How does a small protein grip a strip of greasy side chains bordered by acids? That is the problem posed by this site on FliS, a flagellar export chaperone from the Bacteroidota/Chlorobiota group. A binder has to cover the hydrophobic surface while accommodating the charges around it.

The target sequence: MKNPHLKYQQQTVMNASPMKIVVKLYDLAIQASWREDDKRLREILSTLIKGLNFDYEISGQLFSLYQYCQELSRKGEYQEIRELLEPLRDAWEQAANTHPVAVGQ

The starting design, an 85-residue minibinder: SIEDKELLNIIRNILKLFLPPDKVEEFLEMIKDDLKDFDKMEKKLIKFLDEYYKKSKDKEKAERDKKKQKLLFKLSYKIFKKFFN

The two are predicted to dock like this:
Amino acid sequence: MKNPHLKYQQQTVMNASPMKIVVKLYDLAIQASWREDDKRLREILSTLIKGLNFDYEISGQLFSLYQYCQELSRKGEYQEIRELLEPLRDAWEQAANTHPVAVGQ
Amino acid sequence: SIEDKELLNIIRNILKLFLPPDKVEEFLEMIKDDLKDFDKMEKKLIKFLDEYYKKSKDKEKAERDKKKQKLLFKLSYKIFKKFFN
Repeated sequence: MKNPHLKYQQQTVMNASPMKIVVKLYDLAIQASWREDDKRLREILSTLIKGLNFDYEISGQLFSLYQYCQELSRKGEYQEIRELLEPLRDAWEQAANTHPVAVGQ
Repeated sequence: SIEDKELLNIIRNILKLFLPPDKVEEFLEMIKDDLKDFDKMEKKLIKFLDEYYKKSKDKEKAERDKKKQKLLFKLSYKIFKKFFN
């Protein structure tokens, strides 16, 4: 286990559908961005990256986006991170609500 | 349909970060019959944003904002549609 705090958060989400796990990670990243917690935010983005399934066509674009958000976090550009993550969070949430048994990213 | 309403809401949530409410709703009306044709919607988005930002004083910011909206539009559409086929 890479980070005990991330393990605890993952255990809390393990009883949800895979897309709801992604939505929760986005919410935690957005929350970390408001707290300006660079280390926490980059750890959450790394968790999102590790959860990517590259059998899906969009995963390469998501990988590039999450890496870009990590760069933004190191520069303290938290508002731009939220501008990128909030609409995507909404897209995941709508997909989760429409397909409650669907897989995540 | 419920899918159409949800997709329109996703697009609304992207554009409202950058555009005033009346412009967001204007665009949604333009694409309401194209929701299964991503390429057609994307072309309409590009033209709409070019017109909206035509008189922007800060051209570099306008280009960055257009690029963000186009990227978010494509990713959000692909996320939403990933599970309908």

Every structure and binding verdict here is computed rather than measured.

The binder's fourth helix lays Leu72, Leu75, Ile79 and Phe83 along the strip, while its Lys68 and Lys78 pair with target glutamates. Its first helix runs alongside, meeting the target between Pro87 and Thr98. Each candidate is made from the running best, initially this design, and compared with it.

## Valine at 79

Would the binder bind better or worse after changing isoleucine 79 to valine? Far worse, the prediction says. Ile79 rests against target Ala91 and Trp92, and the candidate cannot be placed reliably on the target. Valine is just one carbon smaller, which suggests a demanding fit.

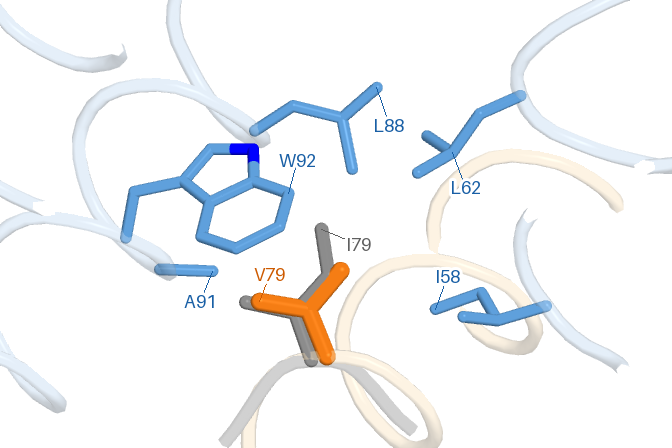
Isoleucine 79 to valine, with the old side chain gray, the new one orange, and target residues including Ala91 and Trp92 blue. In every panel, a dashed line is a polar contact in that particular model; the text follows the consensus of the predictions, so the two can differ.

## Phenylalanine at 10, leucine at 79

Do isoleucine 10 to phenylalanine and isoleucine 79 to leucine push affinity up or down? Sharply down, as modelled. Ile10, on the binder's first helix, touches target Ala91 and Gln94, so both substitutions affect the packing around Ala91. No dependable pose emerges, and neither can be blamed alone.

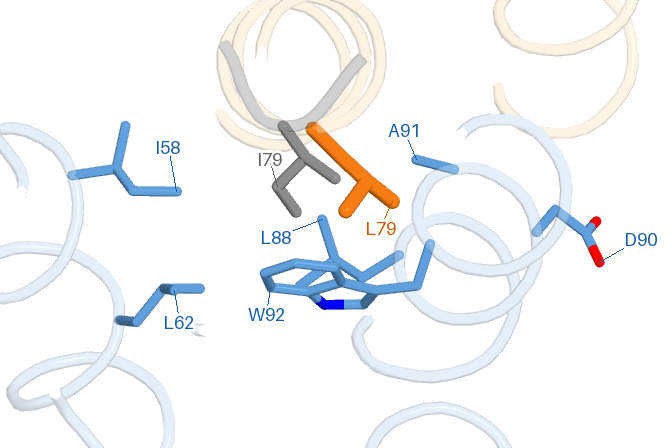
Isoleucine 79 to leucine, laid onto the earlier design's pose near target Leu88, Ala91 and Trp92.

## Proline at 72

Does leucine 72 to proline help, hurt or do neither? It hurts predicted binding. Leu72 covers target Leu84, Pro87 and Leu88, while the candidate's placement is uncertain. Proline lacks a backbone amide hydrogen and may disrupt the fourth helix as well as losing that coverage.

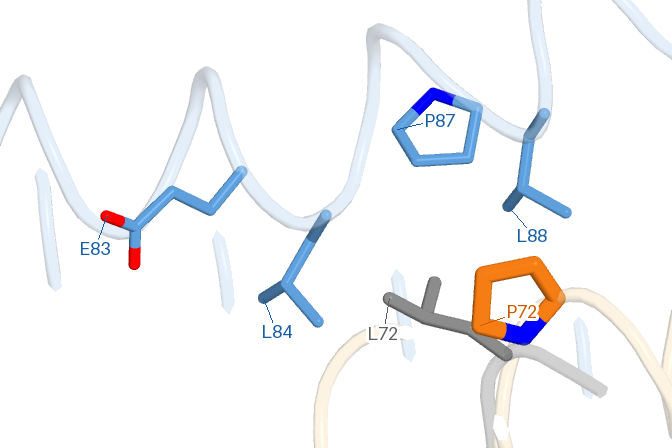
Leucine 72 to proline beside target Leu84, Pro87 and Leu88.

## Methionine at 74

Is binding better or worse with lysine 74 to methionine? Better in the model, and the substitution is carried forward. On the fourth helix, Lys74 only grazes target Gln61, whereas Met74 settles against it. A flexible, uncharged side chain is probably easier to tuck in here.

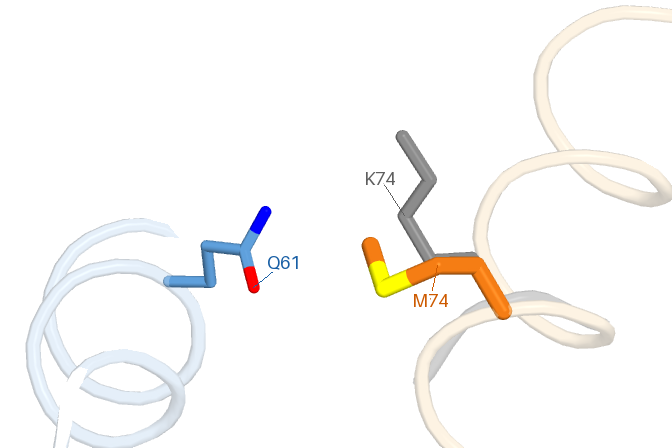
Lysine 74 to methionine beside target Gln61.

## Alanine at 79

Which way does isoleucine 79 to alanine move affinity? Far down, by prediction. In the running best, Ile79 contacts target Ile58, Ala91 and Trp92. Alanine's lone methyl group probably cannot fill that space, and the candidate finds no convincing position.

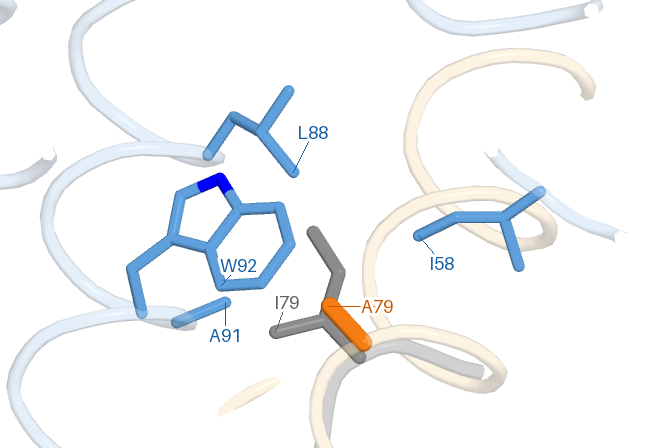
Isoleucine 79 to alanine among target Ile58, Leu88, Ala91 and Trp92.

## Phenylalanine at 10, tyrosine at 18

Are isoleucine 10 to phenylalanine and phenylalanine 18 to tyrosine helpful, harmful or neutral? Very harmful to computed binding. Ile10 lies against target Ala91 and Gln94, while Phe18, further along the binder's first helix, has no consistent partner. Without a trustworthy pose for the candidate, the cause stays unresolved.

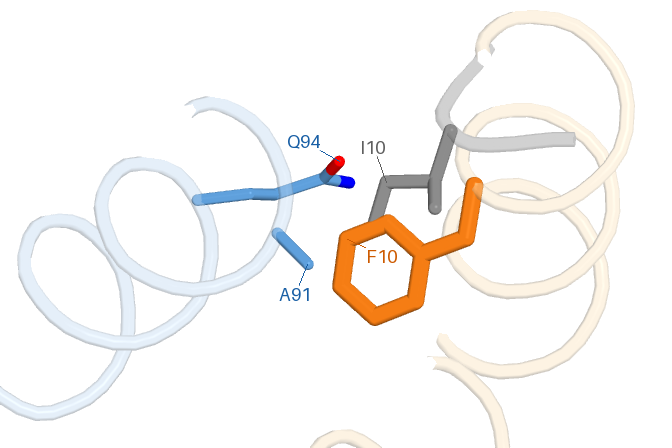
Isoleucine 10 to phenylalanine beside target Ala91 and Gln94.

## Alanine at 14

Would the binder hold on better or worse after changing isoleucine 14 to alanine? Far better, the model indicates, so Ala14 joins Met74 in the running best. Either side chain at this first-helix position only brushes target Pro87. Elsewhere, binder Leu72 gains contact with Pro87 as binder Leu17 loses it, and Ile79 reaches target Leu88. Removing bulk may let the fourth helix seat more closely.

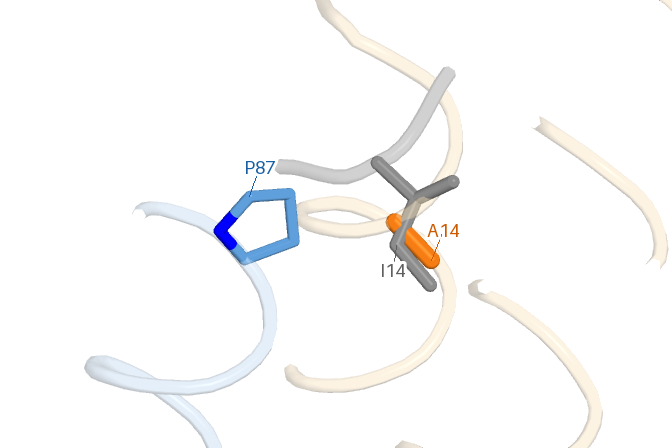
Isoleucine 14 to alanine beside target Pro87.

## Valine at 79 alongside Ala14

On this background, does isoleucine 79 to valine send affinity up or down? Steeply down, according to the prediction. Val79 keeps target Ala91 and Trp92 but trades Leu88 for Ile58, and binder Leu72 loses Leu88 too. Poorer coverage of that target leucine may contribute.

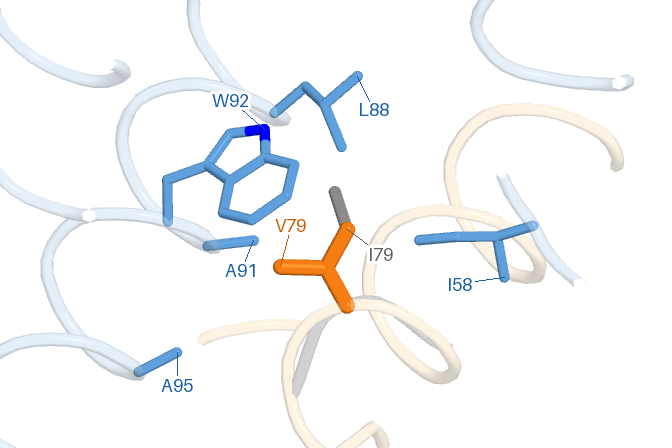
Isoleucine 79 to valine among target Ile58, Leu88, Ala91 and Trp92.

## Leucine at 6, tryptophan at 83

Do glutamate 6 to leucine and phenylalanine 83 to tryptophan help, hurt or change nothing? They badly hurt modelled binding. Binder position 6 skims target Gln94 and Thr98 either way. Phe83 leans on target His99, and Trp83 adds target Met19, Ala102 and Val103. These extra contacts do not explain the decline.

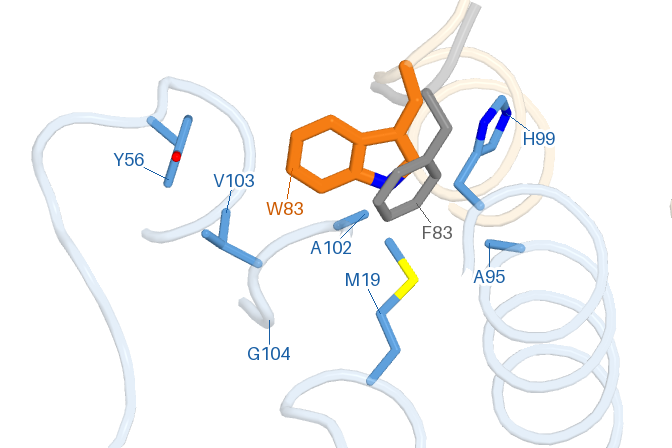
Phenylalanine 83 to tryptophan near target Met19, His99, Ala102 and Val103.

## Tyrosine at 10, threonine at 17

Does the binder fare better or worse with isoleucine 10 to tyrosine and leucine 17 to threonine? Better, by calculation, and both first-helix substitutions are kept. Tyr10 retains contact with target Ala91 and Gln94 and adds a hydrogen bond to the backbone of Ala95. Leu17 rests on target Glu83, whereas Thr17 hardly reaches target Pro87.

Binder Lys16 also gains a salt bridge to target Asp90, though binder Asp65 approaches the like-charged Glu83. The new polar bonds plausibly help, but the credit belongs to the pair.

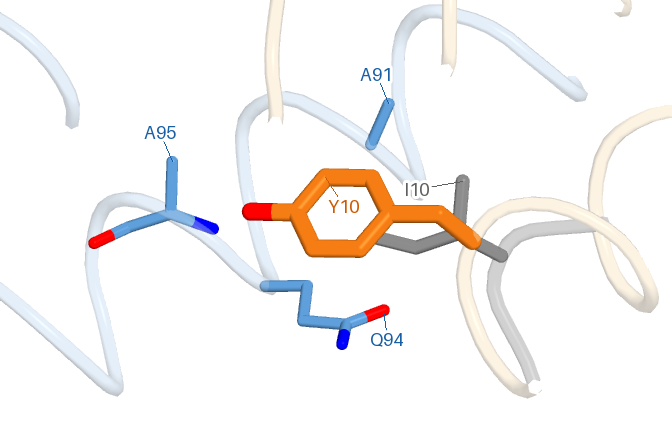
Isoleucine 10 to tyrosine beside target Ala91, Gln94 and Ala95.

## Glutamine at 72, valine at 79

Does affinity rise or fall after leucine 72 to glutamine and isoleucine 79 to valine? It is expected to fall. Gln72 keeps target Pro87 and hydrogen-bonds to the backbone of target Leu84, but gives up leucine's packing against Leu84 and Leu88. Val79 loses target Ile58. The new bond seems a poor exchange for that hydrophobic contact.

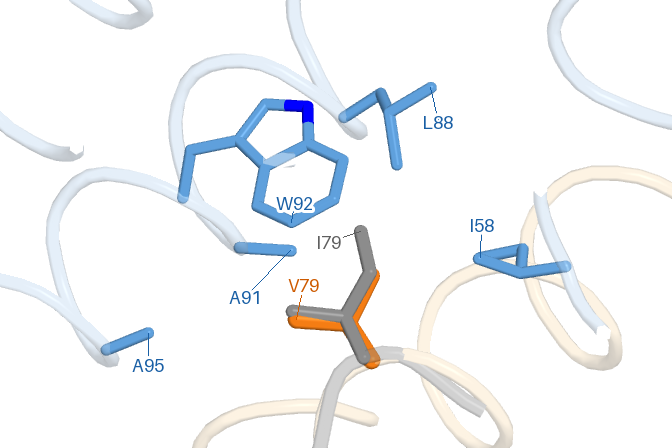
Isoleucine 79 to valine near target Ile58, Ala91 and Trp92.

## Threonine at 14, isoleucine at 83

How would you rate alanine 14 to threonine with phenylalanine 83 to isoleucine? The pair hurts predicted binding. Thr14, like alanine, scarcely meets target Pro87. Ile83 holds target Met19, Ala95 and His99 but loses the ring's contacts with Trp92 and Ala102. Either shorter reach at 83 or added bulk at 14 could be responsible.

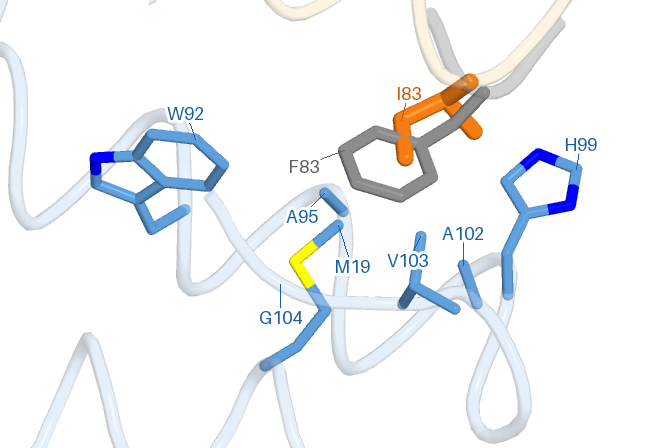
Phenylalanine 83 to isoleucine among target Met19, Trp92, Ala95 and His99.

## Glutamate at 82

Would binding be better or worse after lysine 82 to glutamate? Neither: it is predicted to be similar, and Lys82 stays. Both side chains lie against target Tyr56, but glutamate loses the hydrogen bonds to the backbone of target Gly104 and Gln105. Binder Phe83 also swaps several partners for Tyr56. Bonds to the target's tail may be worth little.

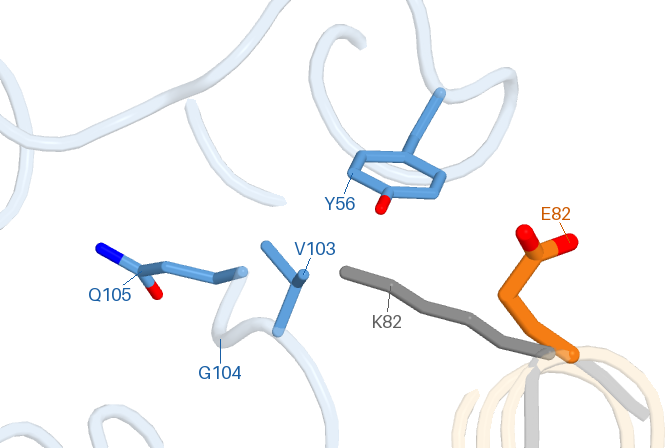
Lysine 82 to glutamate near target Tyr56, Gly104 and Gln105.

## Phenylalanine at 75, leucine at 79

Do leucine 75 to phenylalanine and isoleucine 79 to leucine raise or lower affinity? They lower it greatly in the model. Leu75 touches target Ile58 and Leu88, and Phe75 extends to Gln61, Leu62 and Leu65 as well. Leu79, however, loses target Ala91. The ring may crowd the interface, or leucine's branching may fit poorly.

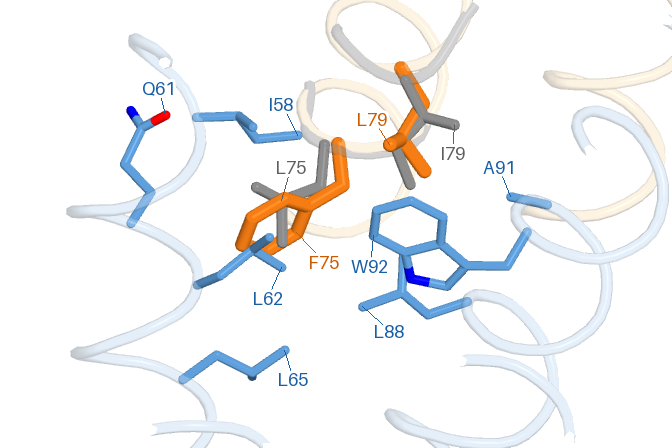
Leucine 75 to phenylalanine and isoleucine 79 to leucine among target Ile58, Leu62, Leu88 and Ala91.

## Isoleucine at 72, tryptophan at 79

Is leucine 72 to isoleucine with isoleucine 79 to tryptophan a help, a hindrance or neither? A large hindrance to computed binding. Ile72 keeps target Pro87 but loses Leu84 and Leu88. Trp79 gains target Met19 and Ala95 while losing Ala91, and binder Phe83 parts from target Trp92. Both replacements are hydrophobic, so shape is the likelier problem.

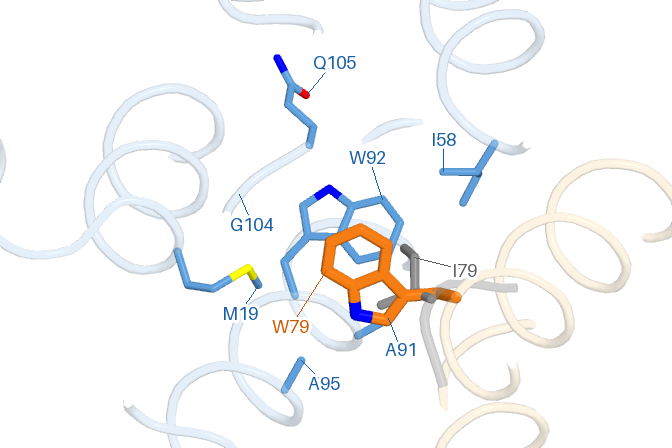
Isoleucine 79 to tryptophan near target Met19, Ile58, Trp92 and Ala95.

## Tyrosine at 16, glutamine at 84

Is binding stronger or weaker with lysine 16 to tyrosine and phenylalanine 84 to glutamine? About the same, by prediction, and neither is kept. At binder position 16, a hydrogen bond replaces the salt bridge to target Asp90. Gln84 drops the ring's contact with target His99, while binder Thr17 gains a hydrogen bond to the backbone of target Glu83. Gains and losses may cancel.

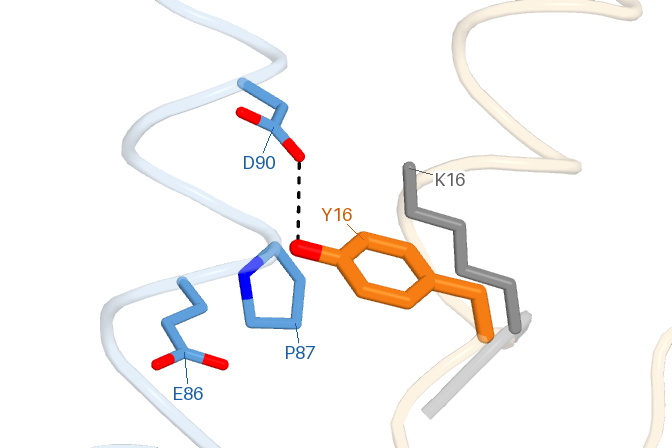
Lysine 16 to tyrosine beside target Glu86, Pro87 and Asp90.

## Tyrosine at 83

Does phenylalanine 83 to tyrosine push affinity up or down? Neither direction, the model suggests, so Phe83 stays. Tyrosine preserves the ring's packing, including against target Met19 and Trp92, and adds hydrogen bonds involving target His99, Val103 and Gly104. These may merely replace bonds to water.

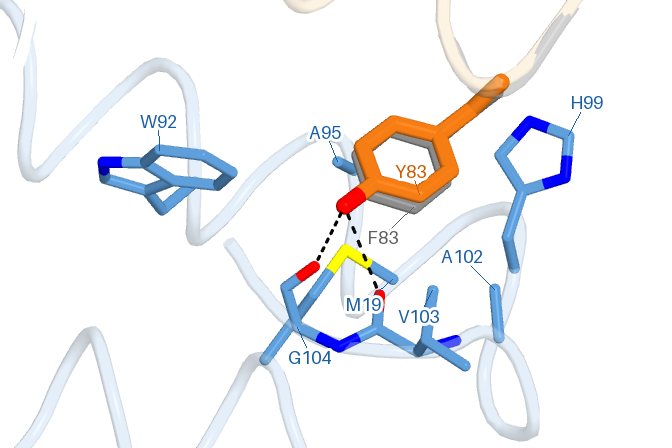
Phenylalanine 83 to tyrosine among target Met19, Trp92, His99, Val103 and Gly104.

## What the site asks for

The overall best design combines Tyr10, Ala14, Thr17 and Met74, and is predicted to bind far better than the start, with a confidently modelled interface.

Its sequence: SIEDKELLNYIRNALKTFLPPDKVEEFLEMIKDDLKDFDKMEKKLIKFLDEYYKKSKDKEKAERDKKKQKLLFMLSYKIFKKFFN

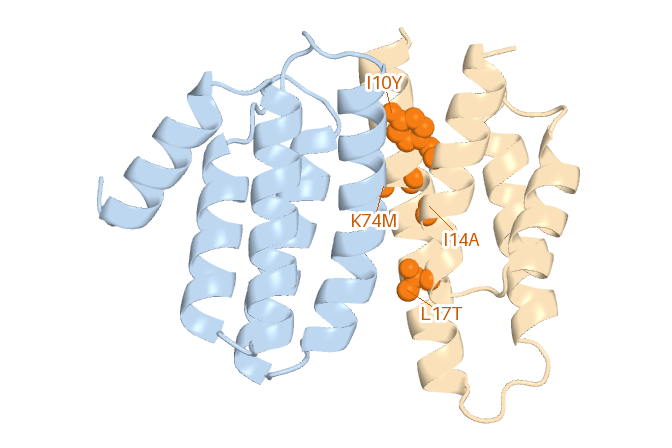
The whole final complex, with the target pale blue, the binder pale orange and side chains that differ from the start as orange spheres.

The predictions favor a closely fitted hydrophobic face on the binder's fourth helix: Leu72 over target Leu84, Pro87 and Leu88, Leu75 against target Ile58 and Leu88, and Ile79 against target Ala91 and Trp92. Every candidate that replaces Ile79 does worse, with valine and alanine each doing so alone. Binder position 83 accepts phenylalanine or tyrosine, and 74 prefers methionine to lysine.

On the first helix, the predictions favor a small alanine at 14 and the pairing of Tyr10 with Thr17. Binder lysines meet the target's acidic border, though the charges at 16 and 82 appear negotiable. The changes to avoid, on these predictions, are proline at 72, a smaller side chain at 79, and reshaping the hydrophobic face simply to touch more of the target.